A tyrosine on one of the target's helices offers a broad aromatic ring to any binder that comes near, in a site that mixes nonpolar side chains with small hydroxyl groups and glutamates. The target is a DUF7344 domain-containing protein from Halorussus, and our binder is a nanobody of 116 residues. Nothing here comes from an assay: every structure and every effect on binding is a model's prediction.

The target sequence: MTDSRLDPILGALAHPRRIAVMRCLTSEYLPIPVPSFATYLALSLFADAEADDFEEFRSEVHDSLYHVHLPILAEAGIVDYDPDLADGVIDEGPEFETAVALLEASE

The starting nanobody: EVKLVESGGGLVQPGGSLRLSCAASGSLSYFLDIGWYRQTPGKQRDLVADIVNDGRLNYGDSVKGRFTISRDNTKNTVYLQMNSLKPEDTAVYYCYGKIVRGLEYWGQGTQVTVSS

The two are predicted to dock like this:
């Protein structure tokens, strides 16, 4: 029983990295600057990444967050994110609470 | 790993000056705020100065006009210039950085002693 308005949200959540993004975002107050958030996300993932260099891993996390995952979440309405701002922040989008509820229901 | 390392503490006479340095292991942009706290024995750590992510500076009331916080983003280093030092400024000074709410880092501390 799937509401067709949920399809974009479910698609945006169908990736392990974006699920990790949502878990980290729900643990913080928004808005949050992208560099701080990327560092937090990288720290949360680093133990399982089999990477030796944190700064290199964090750079990869930041680049994929900035160019891939945040745009996907933003297009689904889950986050409010403008990649053109030099001091960009991540805030809740209109579908943020719906996305959180969907993730909690799948636990 | 995120690390903060202080240097520059020492013994100085009243009216003297010191400059503390705090080297971060990564970019200063990682921090929502970064700065300095100090602690005397038996007391809690008190804010001395910090730089918030948007660039705003905050100072403790007792150091305003005497201390200046600054940063060098190319060296990932935060500085505390302490002028007109008083005996009551004697304390262990800690570098402090907050990545996000609930994820905070402290340096090892550097002793500043103001005594004649």
């Amino acid at each position: 029983m799937t509401d067709s308005r949920l399809d974009p949200i479910l698609g945006a959540l169908a990736h392990p990295r974006r699920i990790a993004v949502m878990r980290c975002l729900t643990s913080e107050y928004l808005p949050i600057p992208v560099p701080s958030f990327a560092t937090y996300l990288a720290l949360s993932l680093f133990a399982d990444a089999e990477a030796d260099d944190f700064e290199e891993f964090r750079s990869e996390v930041h680049d994929s967050l900035y160019h891939v995952h945040l745009p996907i979440l933003a297009e689904a309405g889950i986050v409010d994110y403008d990649p053109d701002l030099a001091d960009g922040v991540i805030d809740e989008g209109p579908e943020f609470e719906t996305a959180v509820a969907l993730l909690e229901a799948s636990e | 790993e995120v690390k903060l390392v202080e240097s520059g503490g020492g013994l100085v006479q009243p009216g003297g000056s010191l400059r503390l340095s705090c080297a971060a292991s990564g970019s200063l942009s990682y921090f929502l705020d970064i700065g300095w706290y100090r602690q005397t024995p038996g007391k809690q750590r008190d804010l001395v100065a910090d730089i918030v992510n948007d660039g705003r500076l905050n100072y403790g009331d007792s150091v305003k006009g005497r201390f200046t916080i600054s940063r060098d983003n190319t060296k990932n280093t935060v500085y505390l210039q302490m002028n007109s030092l008083k005996p009551e400024d004697t304390a262990v000074y800690y570098c402090y950085g907050k990545i996000v709410r609930g994820l905070e880092y402290w340096g090892q501390g550097t002793q500043v002693t103001v005594s004649s």

Numbering runs sequentially along each chain and follows no antibody scheme. The nanobody meets the target mainly through its CDR1 and CDR3 loops. Each step is compared with the working design, the best one so far.

## Step 1: Three neighbours in CDR2

Binder Asn53 rests against target Pro33, while binder Asp54 and Gly55 make no lasting contact. In your view, does Asn53Ala/Asp54Ser/Gly55Asp make the nanobody stick better?

No, predicted binding is worse, and we keep the starting design. None of the new residues holds on to the target. Losing the proline contact may matter, but so may replacing a flexible glycine.

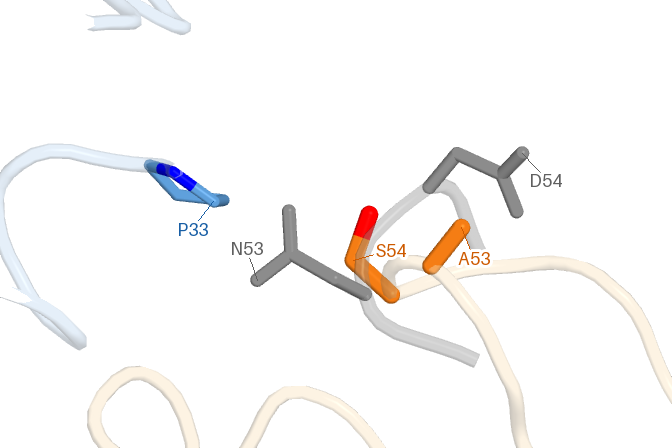
Asn53Ala and Asp54Ser near target Pro33, with old side chains in gray, new ones in orange and the target's residues in blue. Throughout, dashed lines are the polar contacts of just the one model drawn; the description keeps to bonds found in a majority of the models.

## Step 2: Arginines in two loops

Binder Ser29 touches target Pro35, and binder Val100 nestles among target Glu28, Ile32, Ser36 and Tyr40. Does Ser29Arg/Val100Arg bind more tightly than the working design?

No; predicted binding is far weaker. The model cannot place this variant reliably, so its contacts are unknown. A long, charged arginine plausibly fits badly where valine sits, though either replacement could contribute.

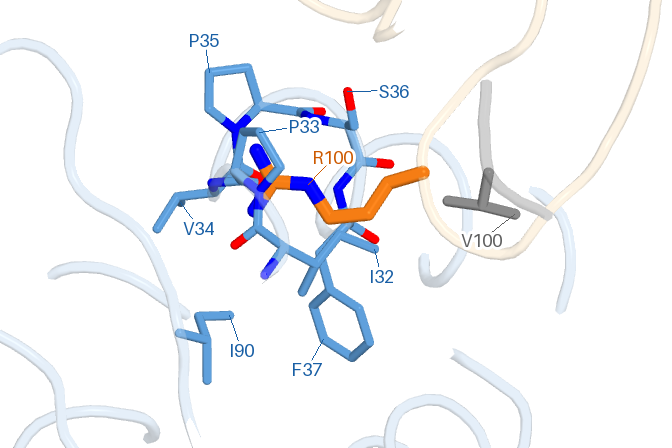
Val100Arg, overlaid on the working design's pose, near target Ile32, Pro33, Ser36 and Phe37.

## Step 3: Small hydroxyl side chains

Binder Tyr30 lies against target Thr39, Glu55 and Arg58, with a hydrogen bond to Glu55 and a backbone hydrogen bond to Ser36. Binder Arg101 touches target Tyr29, bonds to the backbone of Ser27 and makes a backbone hydrogen bond to Glu28. How does Tyr30Ser/Arg101Thr alter recognition?

Predicted recognition worsens greatly, and no trustworthy arrangement emerges. The short side chains probably cannot span the surfaces that the long ones cover.

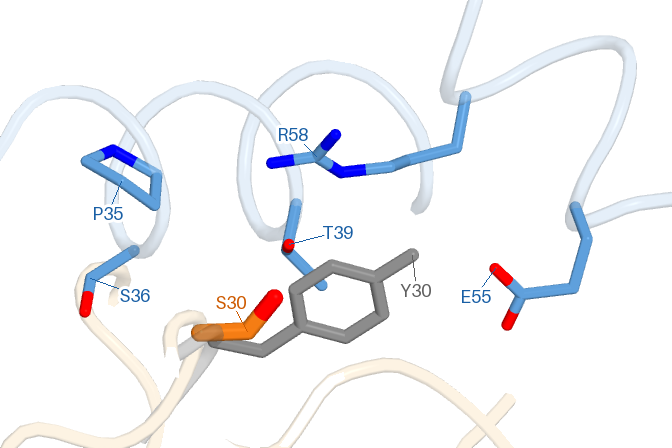
Tyr30Ser, superimposed on the working design's pose, with target Ser36, Thr39, Glu55 and Arg58.

## Step 4: Arginine in CDR2

Return to binder Asn53, beside target Pro33. Which binds more tightly, the Asn53Arg variant or the working design?

The working design does, by prediction. The arginine hydrogen-bonds to the backbone of target Pro31 but gives up Pro33. The new bond may not repay the cost of pinning down so flexible a side chain.

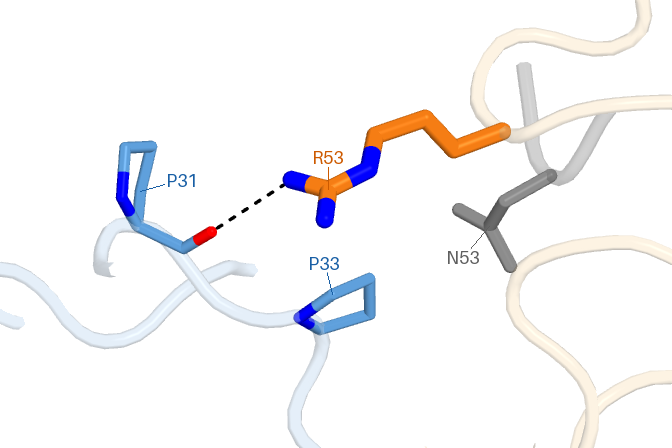
Asn53Arg beside target Pro31 and Pro33.

## Step 5: Tyrosine's hydroxyl

Binder Tyr30 both touches and hydrogen-bonds to target Glu55. Would Tyr30Phe, which removes only the hydroxyl, compromise the nanobody's hold?

Yes, the modelled hold is far weaker. Phenylalanine still meets target Thr39 and Arg58 and keeps the backbone bond to Ser36, but it loses Glu55. The likely trouble is that nothing replaces that interaction.

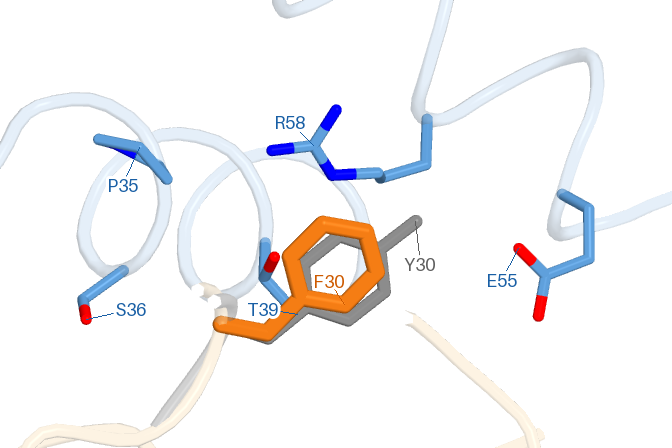
Tyr30Phe among target Ser36, Thr39, Glu55 and Arg58.

## Step 6: Positions 29, 31 and 100

Binder Ser29 meets target Pro35, binder Phe31 grazes target Ser36, and binder Val100 sits by target Ile32 and Tyr40. Would Ser29Ile/Phe31His/Val100Lys strengthen the grip?

No, the predicted grip weakens sharply, and the binding geometry is uncertain. A long, positive side chain at position 100 is again a suspect, although this step does not isolate it.

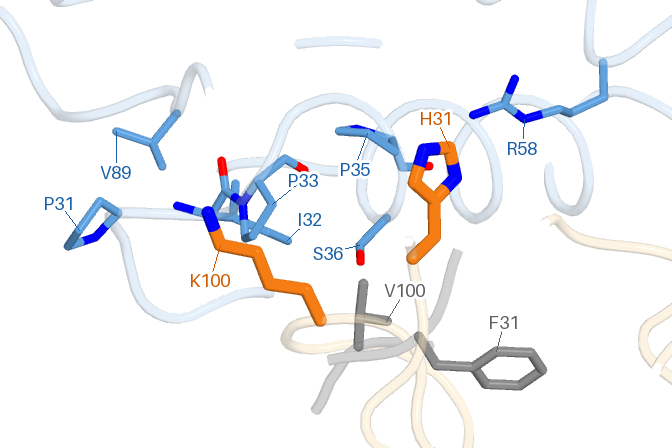
Val100Lys and Phe31His, laid onto the working design's pose, near target Ile32, Pro33, Ser36 and Arg58.

## Step 7: Tryptophan at position 30

Binder Tyr30 still lies across target Thr39, Glu55 and Arg58. What do you think: does Tyr30Trp make the nanobody stick better?

Yes, predicted binding improves, and this becomes the working design. Tryptophan keeps target Thr39, Arg58 and the backbone bond to Ser36, and it reaches Phe54. The hydrogen bond to target Glu55 goes, as does the contact of binder Asn53 with target Pro33, so neither is indispensable. The larger ring probably compensates through aromatic packing that phenylalanine does not achieve.

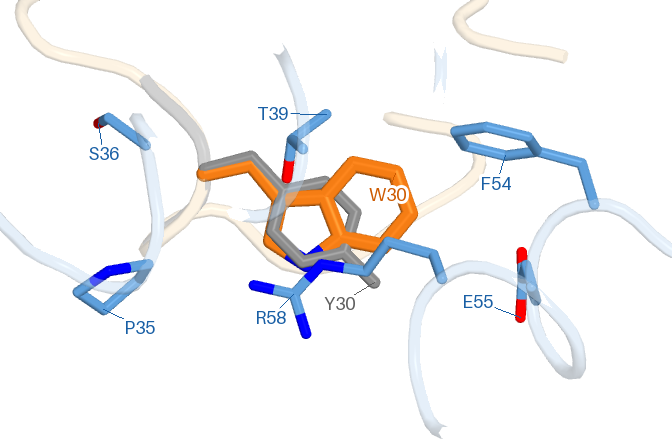
Tyr30Trp with target Thr39, Phe54, Glu55 and Arg58.

## Step 8: Positions 29 and 32

Binder Ser29 now only brushes target Pro35 and Ser36, while binder Leu32 leans on target Pro33 and Ser36. Does Ser29Tyr/Leu32Met bind more tightly than the working design?

No; computed binding is weaker. The tyrosine remains peripheral, and the methionine keeps only Pro33. Binder Trp30 and Ile99 gain contact with target Glu55 and Tyr40 respectively, but target Ser36 loses its backbone bond with binder Trp30 and its contact with binder Val100. That loosening may explain the result.

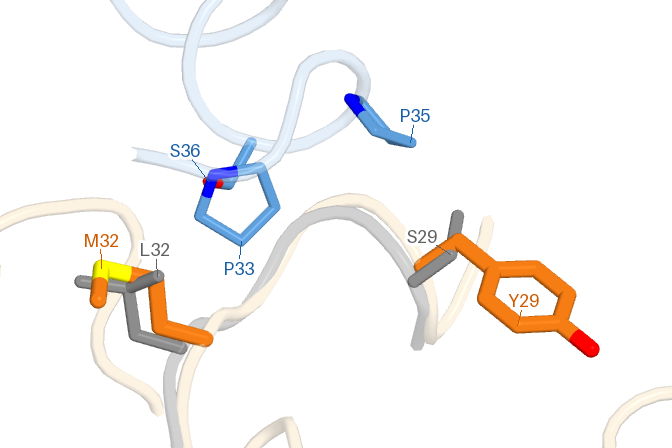
Leu32Met and Ser29Tyr beside target Pro33, Pro35 and Ser36.

## Step 9: Alanine at position 100

Binder Val100 touches target Glu28, Ile32, Ser36 and Tyr40. How does Val100Ala alter recognition?

Recognition is predicted to worsen. Alanine reaches only Tyr40, and although binder Ile99 and Leu103 now meet that ring too, the space that valine occupies is probably left underfilled.

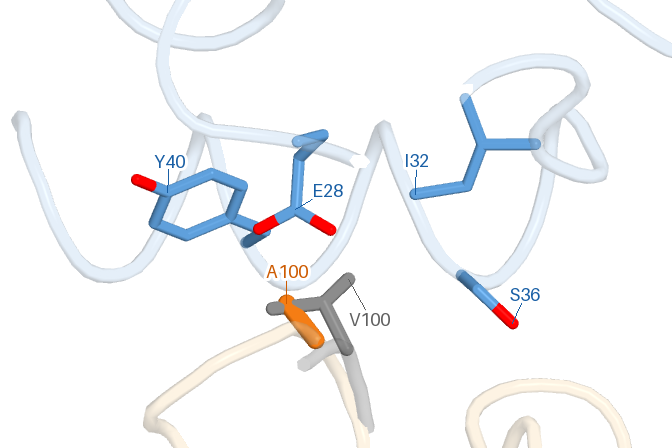
Val100Ala among target Glu28, Ile32, Ser36 and Tyr40.

## Step 10: Moving an aromatic between loops

Binder Trp30 covers target Thr39, Phe54 and Arg58, and binder Ile99 also touches Thr39. Which binds more tightly, Trp30Ser/Ile99Tyr or the working design?

The working design, by a wide predicted margin. The variant has no dependable placement, as with serine at position 30 in step 3. Removing the ring is a likely cause, though the new tyrosine may also crowd the helix.

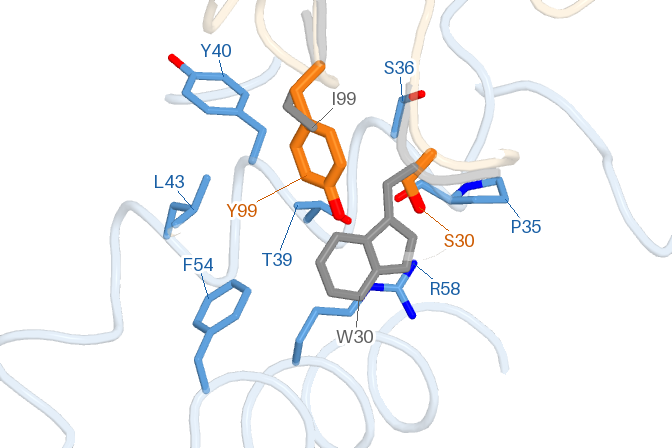
Trp30Ser and Ile99Tyr, overlaid on the working design's pose, with target Thr39, Tyr40, Phe54 and Arg58.

## Step 11: Positions 32, 101 and 102

Binder Leu32 touches target Pro33 and Ser36. Binder Arg101 lies against target Tyr29 with a backbone bond to Glu28, and binder Gly102 has no steady partner. Would Leu32Ile/Arg101Pro/Gly102Thr compromise the hold?

Unlikely; the hold is predicted to tighten, and all three replacements join the working design. Binder Ile32 keeps target Pro33, and binder Pro101 settles against target Tyr29 and Ile32. Binder Thr102 touches target Glu28 and hydrogen-bonds to it through both backbone and side chain. Binder Leu103 gains target Tyr40, while binder positions 32 and 100 release target Ser36. Proline may steady the loop while threonine's hydroxyl suits the carboxylate, but we cannot credit any one replacement.

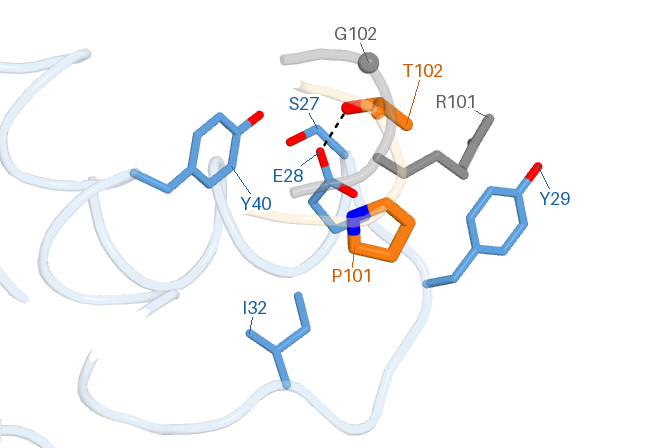
Arg101Pro and Gly102Thr with target Glu28, Tyr29, Ile32 and Tyr40.

## Step 12: Arginine at position 100

Binder Val100 now contacts target Ile32, Tyr40 and the acidic Glu28. Would Val100Arg on its own strengthen the grip?

No, the computed grip is far weaker, with no convincing bound arrangement. This time arginine alone is responsible. Presumably the space is too tight for it, despite the opposite charge nearby.

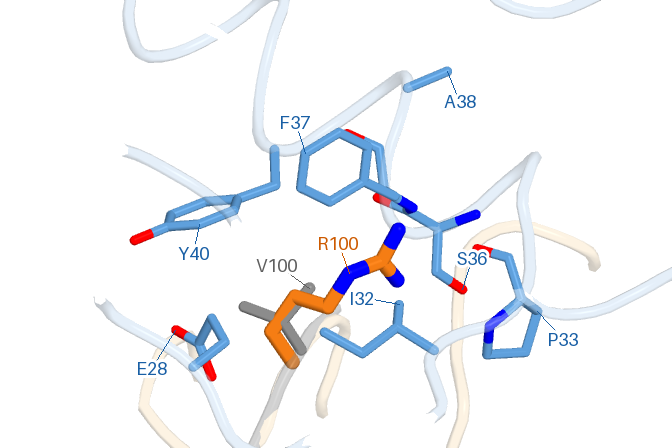
Val100Arg, superimposed on the working design's pose, among target Glu28, Ile32, Ser36 and Tyr40.

## Step 13: Positions 26, 31 and 100

Binder Gly26 and Phe31 skim target Glu55 and Ser36 respectively, and binder Val100 remains against target Glu28, Ile32 and Tyr40. Would you say Gly26His/Phe31Ser/Val100Leu makes the nanobody stick better?

No, predicted binding is much worse, and the contacts cannot be read with confidence. Even leucine may be too large here, or the CDR1 replacements may disturb their own loop.

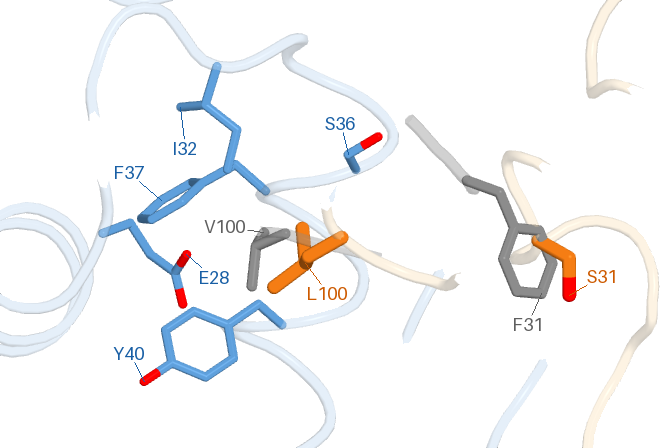
Val100Leu and Phe31Ser near target Glu28, Ile32, Ser36 and Tyr40.

## Step 14: Positions 31 and 102

Binder Phe31 lightly touches target Ser36, and binder Thr102 hydrogen-bonds to target Glu28. Does Phe31Ser/Thr102Arg bind more tightly than the working design?

No; modelled binding is far weaker, and the placement is unresolved. Arginine may be unable to reproduce threonine's close bonding, and CDR1 may need a ring at position 31 for support.

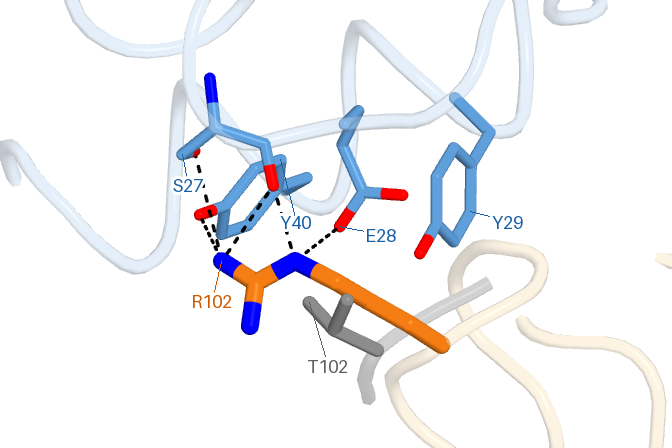
Thr102Arg beside target Ser27, Glu28, Tyr29 and Tyr40.

## Step 15: Positions 26 and 102

Binder Gly26 lies just within reach of target Glu55, and binder Thr102 is still paired with target Glu28. How does Gly26Arg/Thr102Ser alter recognition?

Predicted recognition worsens greatly, and no reliable complex emerges, even though serine retains a hydroxyl. Threonine's methyl group or glycine's backbone freedom could matter; there are no contacts to help us decide.

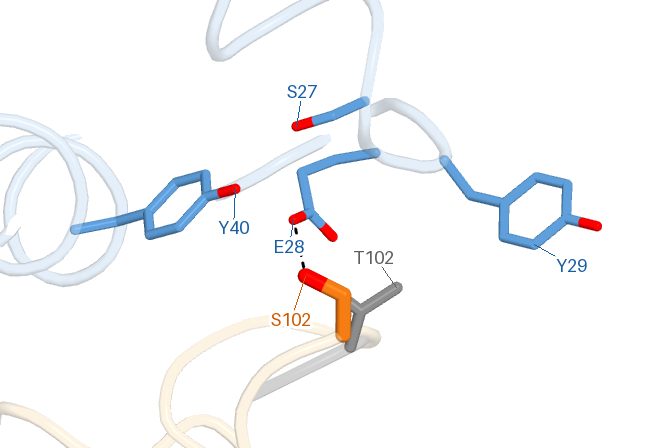
Thr102Ser beside target Ser27, Glu28, Tyr29 and Tyr40.

## Step 16: An acid and a ring in CDR1

Binder Ser29 brushes target Pro35 and Ser36, and binder Phe31 grazes that same serine. Which binds more tightly, Ser29Asp/Phe31Trp or the working design?

The variant does, in the prediction, and it becomes the working design. Binder Asp29 rests on target Pro35 and makes a backbone hydrogen bond to Ser36, while binder Val2, in the framework, gains target Phe54. Binder Trp31 still hardly meets the target. Together, the replacements may seat CDR1 more closely against the helix.

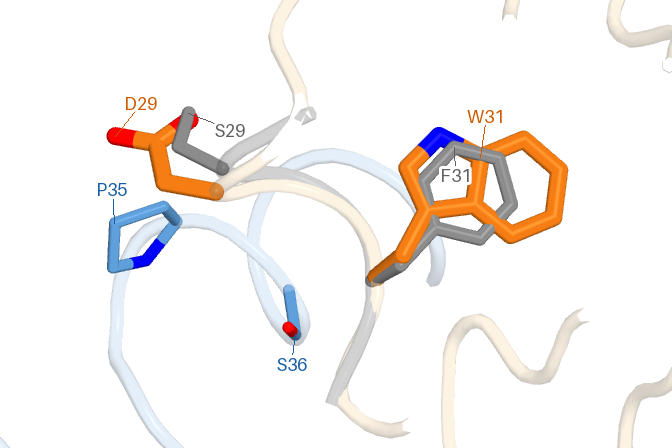
Ser29Asp and Phe31Trp beside target Pro35 and Ser36.

## Step 17: Three smaller side chains

Binder Trp31 skims target Ser36, binder Ile99 lies on target Thr39 and Tyr40, and binder Val100 meets target Glu28, Ile32 and Tyr40. Would Trp31Tyr/Ile99Val/Val100Ala compromise the hold?

Yes, the predicted hold suffers badly. Binder Tyr31 and Val99 keep their predecessors' partners, and binder Pro101 gains target Glu28, but the alanine loses target Ile32. Binder Asp29 and Trp30 also lose their backbone bonds to target Ser36, and binder Val2 leaves target Phe54. Step 9 implicates the alanine, while these wider losses suggest that the combination shifts the whole nanobody.

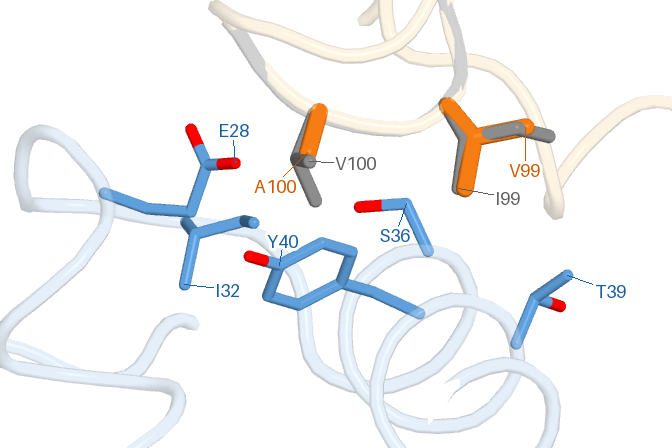
Val100Ala and Ile99Val with target Glu28, Ile32, Thr39 and Tyr40.

## What this target wants

The best design overall comes from step 16 and is predicted to bind far better than the start. It carries Ser29Asp/Tyr30Trp/Phe31Trp/Leu32Ile/Arg101Pro/Gly102Thr.

Its sequence: EVKLVESGGGLVQPGGSLRLSCAASGSLDWWIDIGWYRQTPGKQRDLVADIVNDGRLNYGDSVKGRFTISRDNTKNTVYLQMNSLKPEDTAVYYCYGKIVPTLEYWGQGTQVTVSS

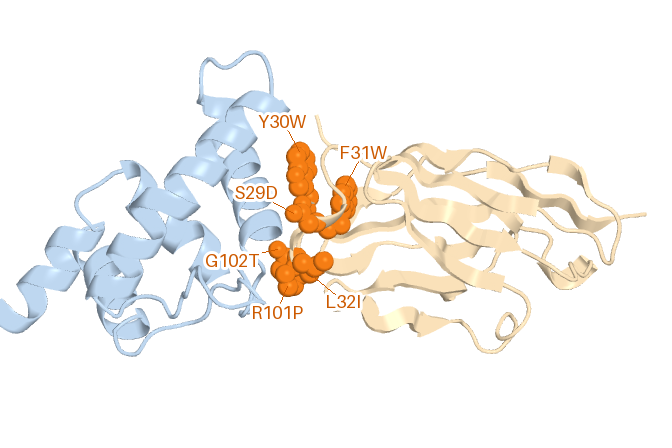
The whole final complex, with the target in pale blue, the binder in pale orange and the side chains that differ from the start as orange spheres.

In CDR1, the predictions favor a large aromatic at binder position 30, preferably tryptophan, spread over target Thr39, Phe54, Glu55 and Arg58. They also favor a loop seated so that binder positions 29 and 30 make backbone bonds to target Ser36. Binder Asp29, Trp31 and Ile32 fit that arrangement, though each is supported only in combination.

In CDR3, they favor a compact, branched valine at binder position 100 against target Glu28, Ile32 and Tyr40, with nonpolar binder Ile99 and Leu103 also meeting that tyrosine. Binder Pro101 and Thr102, favored as part of a group, supply packing against target Tyr29 and hydrogen bonds to target Glu28.

The predictions argue against phenylalanine at binder position 30, arginine at 53, and alanine or arginine at 100. Less directly, they warn against serine at 30 or 31, lysine or leucine at 100, and replacing binder Gly26 or Thr102. Despite the site's glutamates, every variant that introduces arginine or lysine is predicted to bind more weakly, so close fit looks a better guide than opposite charge.